An aspartate on a strand of the target, a virion structural protein from Caudoviricetes, gathers the polar side chains of a nanobody's CDR2 around it. The structures and outcomes described here are a structural model's predictions, plausible but never measured.

Target: MAAVALNTFKTIRHNLTNSTVGIYTAPIGVASIIVSAQIANISTGNTTYLATFSHFRTEGGQFDLIKDGGIPVKDALSPLTGRLVLETDDEIRVSSNENGVLQITMSVLETAKG

Starting nanobody: QVQLVESGGGLVQAGGSLRLSCAASGATFSRYSMTWFRQAPGKEREFVAAVSPSGRRTTYLPSVKGRFTISRDNAKNTVYLQMSSLKPEDTAVYYCGGAESFGNRDEDFVLYWGQGTQVTVSS

With each chain numbered sequentially, that aspartate is D89. It hydrogen bonds with binder S52 and S54 and forms a salt bridge with binder R56. Nearby, CDR1 meets target P27, and CDR3 runs along target V21 to T25. This design is the first running best.

## R31->K and P53->K

Here R31->K and P53->K are examined together, and predicted binding is diminished. Both original residues rest against target P27, with the proline also covering T25. The mutant cannot be placed reliably, so neither lysine can be singled out, and both are dropped.

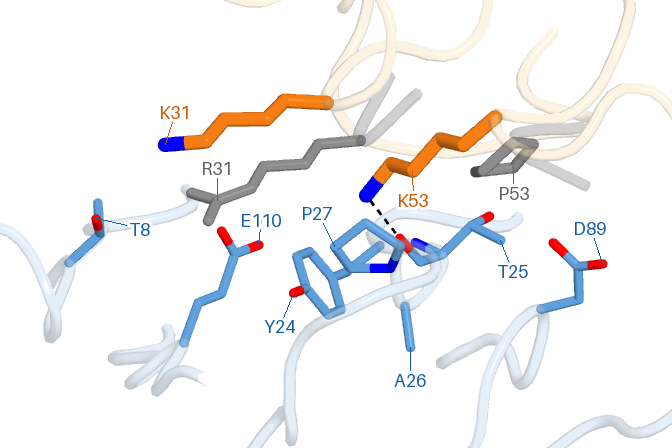
Binder R31->K and P53->K near target T25 and P27, with old side chains gray, new ones orange and target residues blue. Throughout, dashed lines are the polar contacts of just the one model drawn; some don't hold up in repeat predictions, and the text doesn't count them.

## S54->K

Engineered into the running best, S54->K loosens modelled binding. The serine touches target I28 and bonds to D89 through both backbone and hydroxyl. Lysine would complement the charge, yet no convincing complex emerges, suggesting that short hydrogen-bonding geometry matters more here.

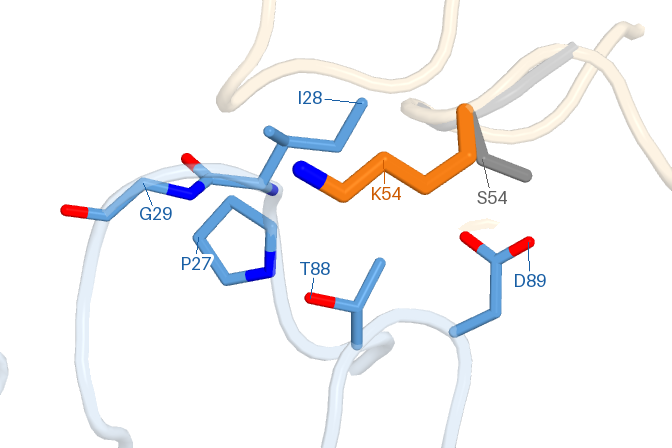
S54->K laid onto the earlier pose, beside target I28 and D89.

## P53->F and F102->L

P53->F with F102->L is expected to lower affinity. Both original side chains lie against target T25, so the pair reshapes one small patch. The mutant's position is uncertain, and either change could be responsible.

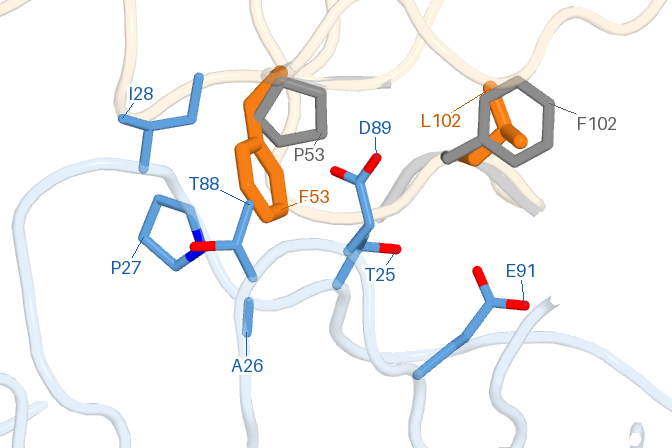
P53->F and F102->L laid onto the earlier pose, around target T25 and P27.

## S52->H and N104->H

Versus the running best, the S52->H, N104->H mutant is predicted to bind more weakly. Binder S52 bonds to target D89, and binder N104 touches target V21. The rings may be too bulky, though there is no dependable pose to check.

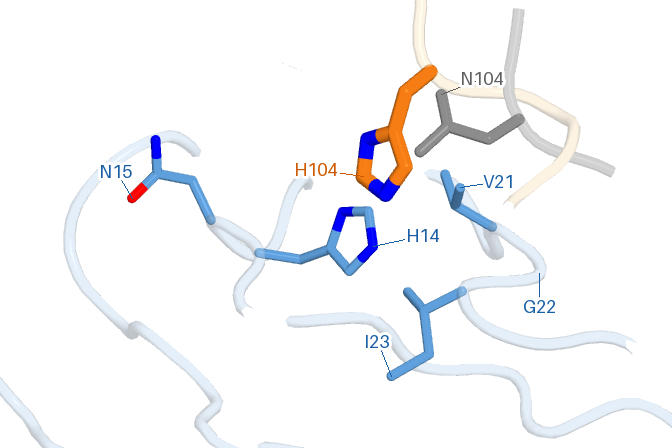
N104->H near target V21 and G22.

## R31->N and S33->I

What R31->N with S33->I does to computed binding is reduce it. One mutation shortens the side chain on target P27, while the other enlarges a serine that only grazes target T25. The mutant finds no settled placement, leaving the cause open.

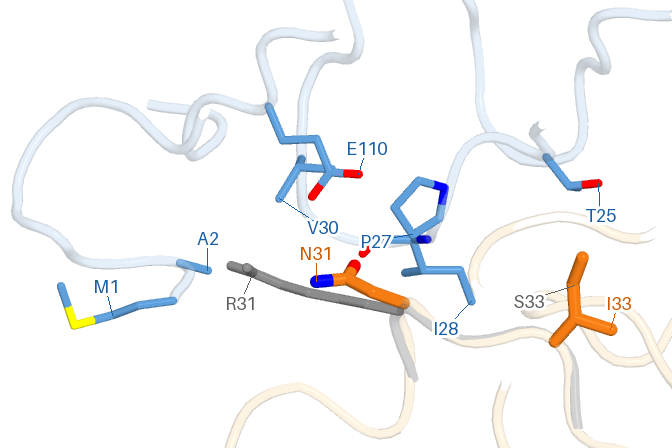
R31->N and S33->I laid onto the earlier pose, near target T25 and P27.

## P53->V and S54->D

My prediction is that P53->V with S54->D weakens binding. The pair removes the proline from target T25 and P27 and puts a carboxylate where serine bonds to target D89. Repulsion is plausible, but the new contacts are unresolved.

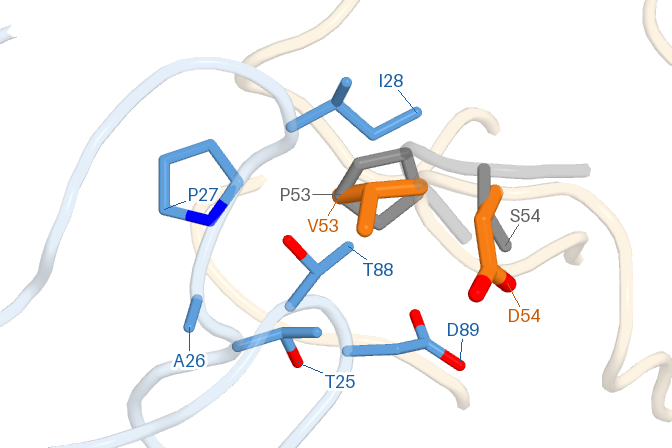
P53->V and S54->D beside target P27 and D89.

## P53->W and E100->D

Here P53->W is paired with E100->D, and modelled binding falls. Tryptophan may crowd target T25 and P27, while the shorter acid may miss glutamate's salt bridge with target K10. Without a trustworthy pose, both ideas remain conjecture.

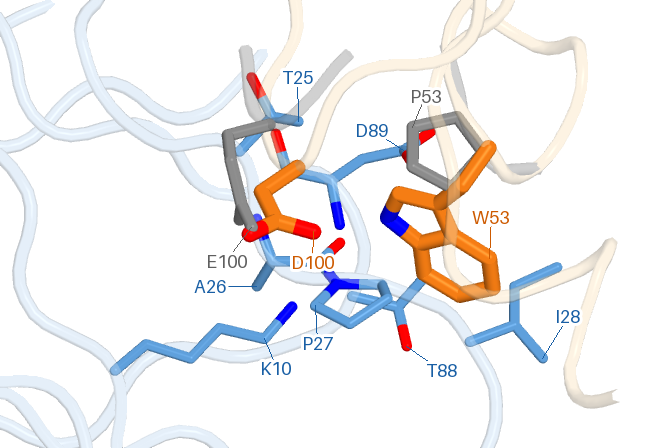
P53->W and E100->D laid onto the earlier pose, near target K10, T25 and P27.

## S101->D and F109->Q

Built into the running best, S101->D and F109->Q loosen predicted binding. The serine bonds to the backbone of target G22 and nestles against I23 and Y24, probably an awkward place for a charge. The phenylalanine leans on target H14. The mutant's contacts cannot be assigned, and the starting design still stands.

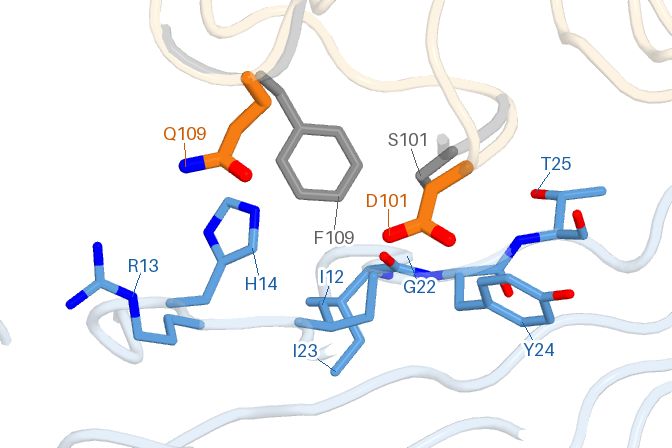
S101->D and F109->Q laid onto the earlier pose, near target H14, G22 and I23.

## R31->Y and E100->Q

R31->Y with E100->Q is expected to raise affinity. Tyrosine keeps the contact with target P27, reaches V30 and hydrogen bonds to E110. Glutamine trades the salt bridge with target K10 for a hydrogen bond, keeps I12 and the backbone pairing with T25, and adds Y24. It also removes a negative charge near target E110, which may help. Binder S54 loses touch with target I28. Neither mutation is isolated, and both carry forward.

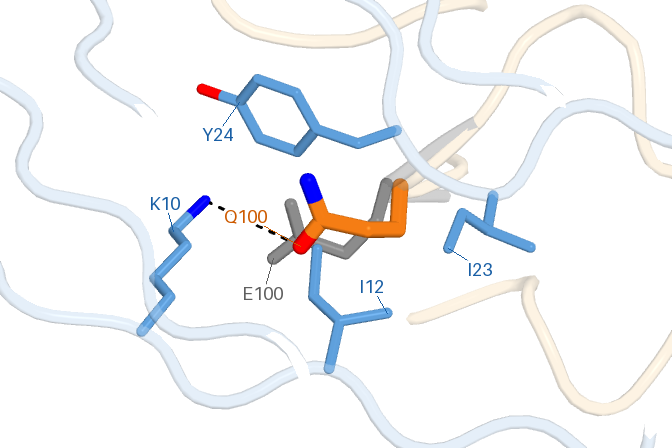
E100->Q among target K10, I12 and Y24.

## R57->K

Against the running best, R57->K is predicted to give the weaker binder. Arginine lies on target F56 and forms a salt bridge with E91, whereas lysine shifts to D89 and its backbone. Gains elsewhere, binder Y31 with target I28 and binder S101 with target E91, apparently do not compensate.

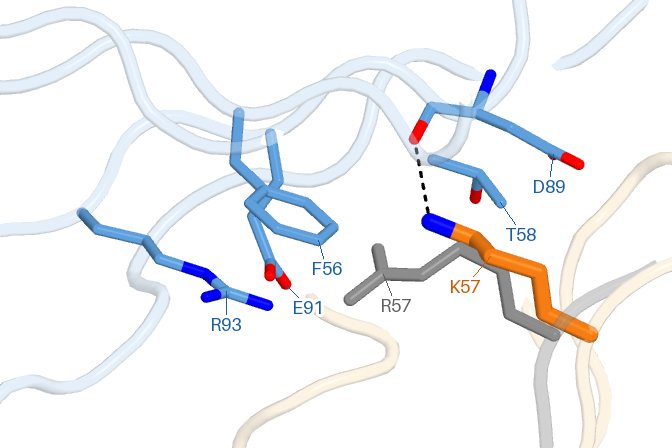
R57->K near target F56, D89 and E91.

## S30->W

What S30->W does to modelled binding is improve it, and the mutation is kept. Like serine, tryptophan only brushes target I28, so its own contacts do not explain the gain. The effect may be indirect, since neighbouring binder Y31 now pairs its backbone with that of I28.

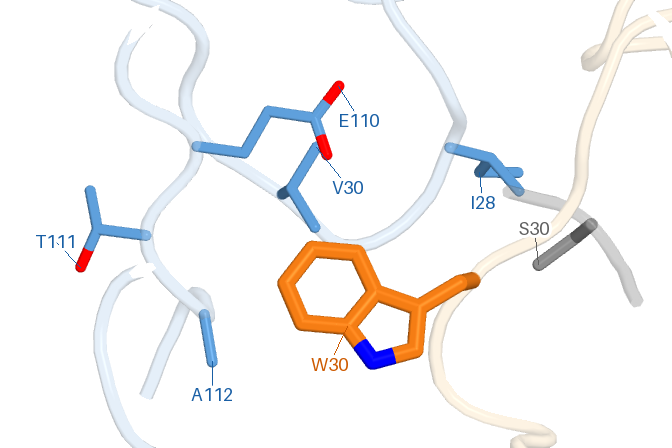
S30->W near target I28 and V30, with the old binder laid onto the new pose.

## S54->K on the updated design

I expect S54->K to weaken binding greatly in this background. The serine still hydrogen bonds to target D89 but no longer touches I28, which points to the aspartate as the important partner. Again the lysine mutant has no credible placement.

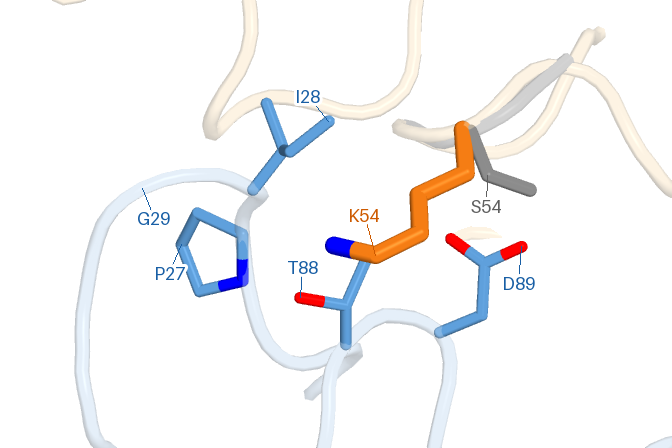
S54->K laid onto the earlier pose, near target T88 and D89.

## S101->A and G103->F

Here S101->A and G103->F are examined, and predicted binding is enhanced. Alanine gives up the hydrogen bond to target G22 but fits against G22, I23 and Y24. The glycine has no steady contact by now, whereas phenylalanine covers target T20, V21 and R93 and bonds through its backbone to G22 and E91. The backbone of binder F102 also reaches target E91. The added packing is an attractive explanation, but the mutations are not separated. Both carry forward.

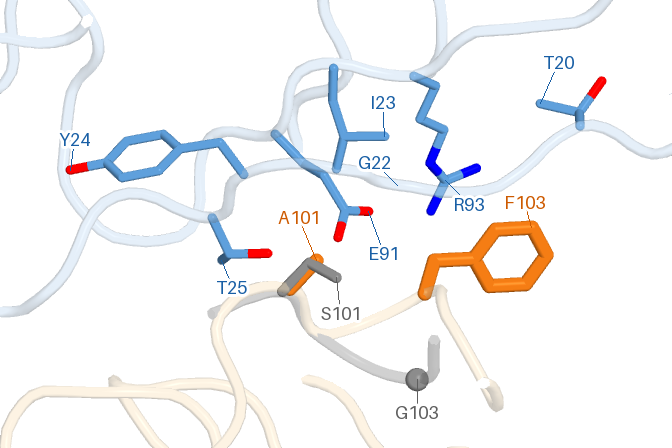
S101->A and G103->F along target T20, G22, Y24 and R93.

## F102->E and L111->I

Introduced into the running best, F102->E and L111->I sharply loosen computed binding. Binder F102 lies on target T25, with backbone bonds to T25 and E91, while binder L111 has no lasting contact. I suspect repulsion between the new glutamate and E91, but the pose is too uncertain to say.

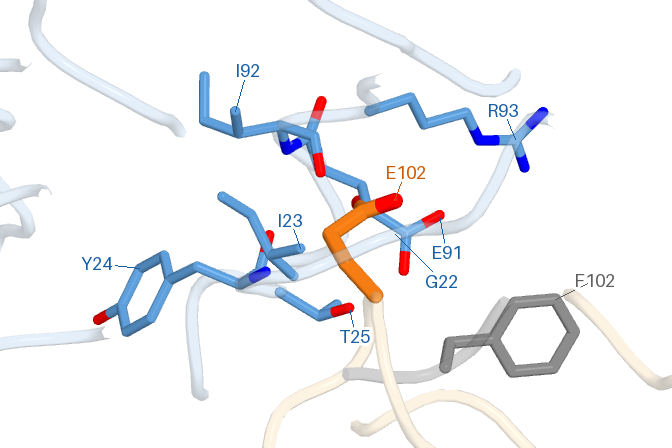
F102->E laid onto the earlier pose, near target T25 and E91.

## R57->F

R57->F is expected to lower affinity substantially. Arginine now rests on target F56 and T58, close to the like charge of R93. Phenylalanine removes that charge and keeps T58, but exchanges F56 for D89. Lysine also leaves F56, so arginine's reach may be what counts.

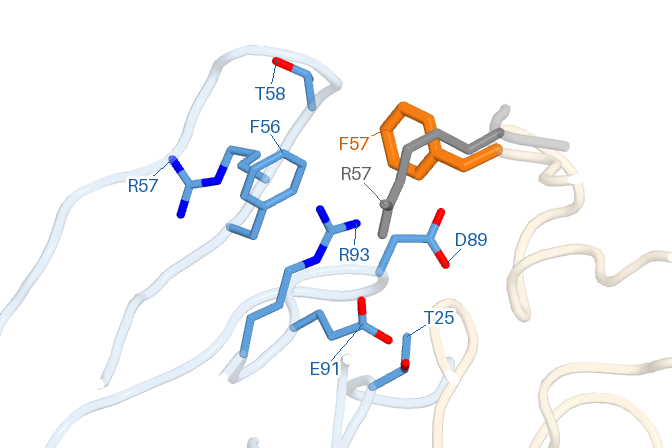
R57->F among target F56, T58 and D89.

## P53->V

Versus the running best, P53->V is modelled as the weaker binder. Valine keeps target P27 and gains I28 and a backbone bond to D89, but both it and binder F102 lose their packing against target T25. Proline's compact ring probably holds the loop in a shape suited to this patch.

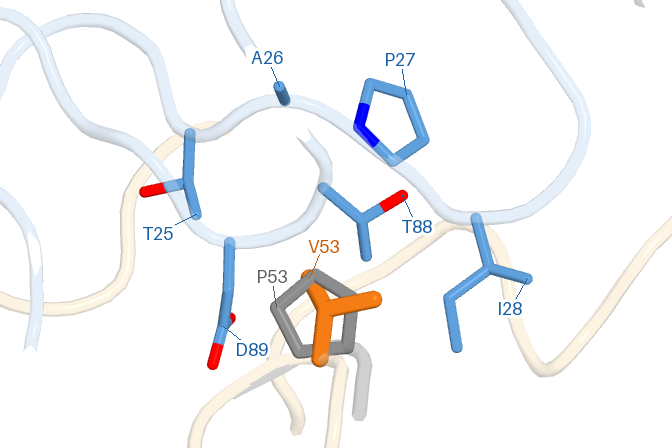
P53->V beside target T25, P27 and I28.

## A27->L and F102->Q

What A27->L with F102->Q does to predicted binding is essentially nothing, so neither is kept. Alanine skims target A2 and A3, and leucine makes no steady contact. Glutamine loses the ring's packing but retains the backbone bonds to target T25 and E91, which may be this position's main contribution. Binder Y31 meanwhile trades target I28 for K10 and E110, possibly masking a cost.

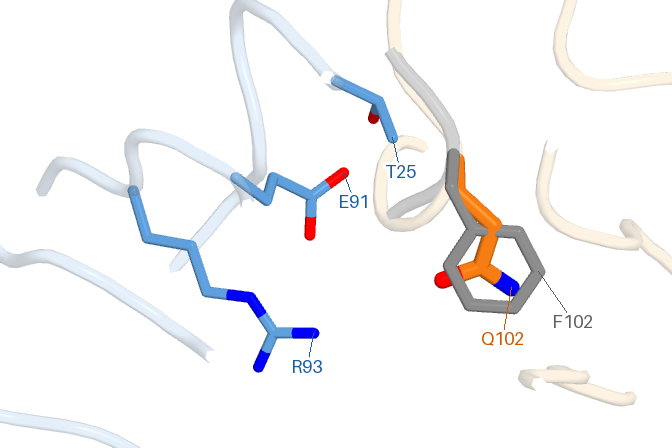
F102->Q near target T25, E91 and R93.

## T28->F and Q100->N

My expectation is that T28->F with Q100->N weakens binding markedly. Binder position 28 goes from grazing target V4 to no stable contact. Asparagine keeps the backbone pairing with target T25 but loses I12 and Y24, making its shorter length the likelier cause. Binder Y31 also leaves target I28, and binder R56 loses the salt bridge it now makes with target E59.

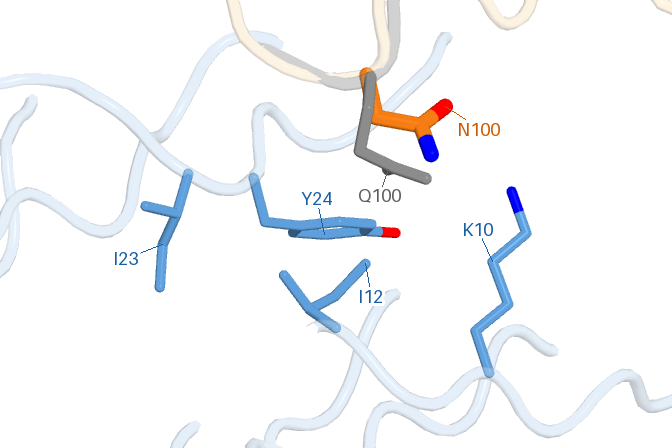
Q100->N near target I12 and Y24.

## A101->T

Here A101->T is examined, and computed binding is greatly diminished. Threonine keeps alanine's packing and adds hydrogen bonds to target G22, I23, T25 and E91. However, binder Q100 loses target I12, binder R56 loses target E59, and binder Y31 shifts from target I28 to K10 and E110. The branched side chain may wedge the surfaces out of alignment, at a cost the new bonds cannot repay.

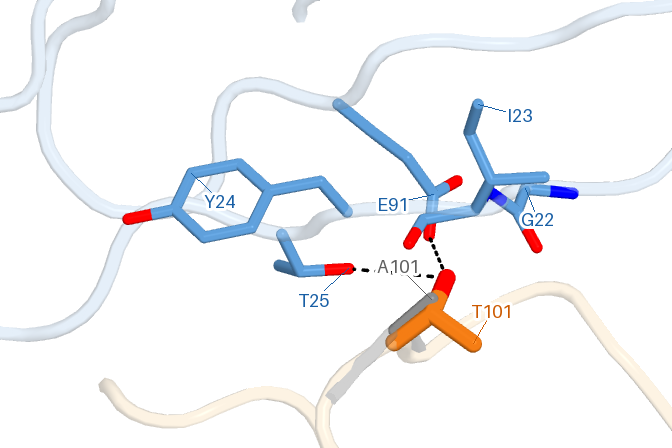
A101->T against target G22, I23, T25 and E91.

## The overall best and what the target wants

The overall best carries S30->W, R31->Y, E100->Q, S101->A and G103->F. It is predicted to bind far better than the start, with a confidently modelled interface.

Final nanobody: QVQLVESGGGLVQAGGSLRLSCAASGATFWYYSMTWFRQAPGKEREFVAAVSPSGRRTTYLPSVKGRFTISRDNAKNTVYLQMSSLKPEDTAVYYCGGAQAFFNRDEDFVLYWGQGTQVTVSS

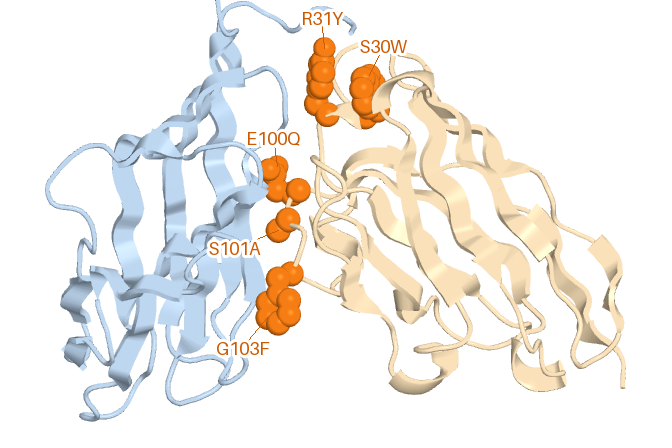
The final complex, with the target pale blue, the binder pale orange and the side chains that differ from the start as orange spheres.

The predictions favor a CDR3 that hydrogen bonds through its backbone to target G22, T25 and E91. Along that loop they favor a long, neutral glutamine at binder position 100, a small alanine at 101 and an aromatic ring at 103, although each arrives alongside another mutation. Position 102 appears to accept phenylalanine or glutamine.

In CDR2, the favored arrangement keeps the serines at target D89, proline at 53 over target T25 and P27, and arginine at 57 reaching target F56. In CDR1, it places tyrosine at 31 against target P27 and I28, with tryptophan at 30 perhaps helping indirectly.

The predictions argue against replacing binder P53 or R57, and against lysine at 54 or threonine at 101. Less certainly, they discourage shortening position 100 or placing acids near target D89, E91 and E110. Close fit seems to count for more here than extra hydrogen bonds.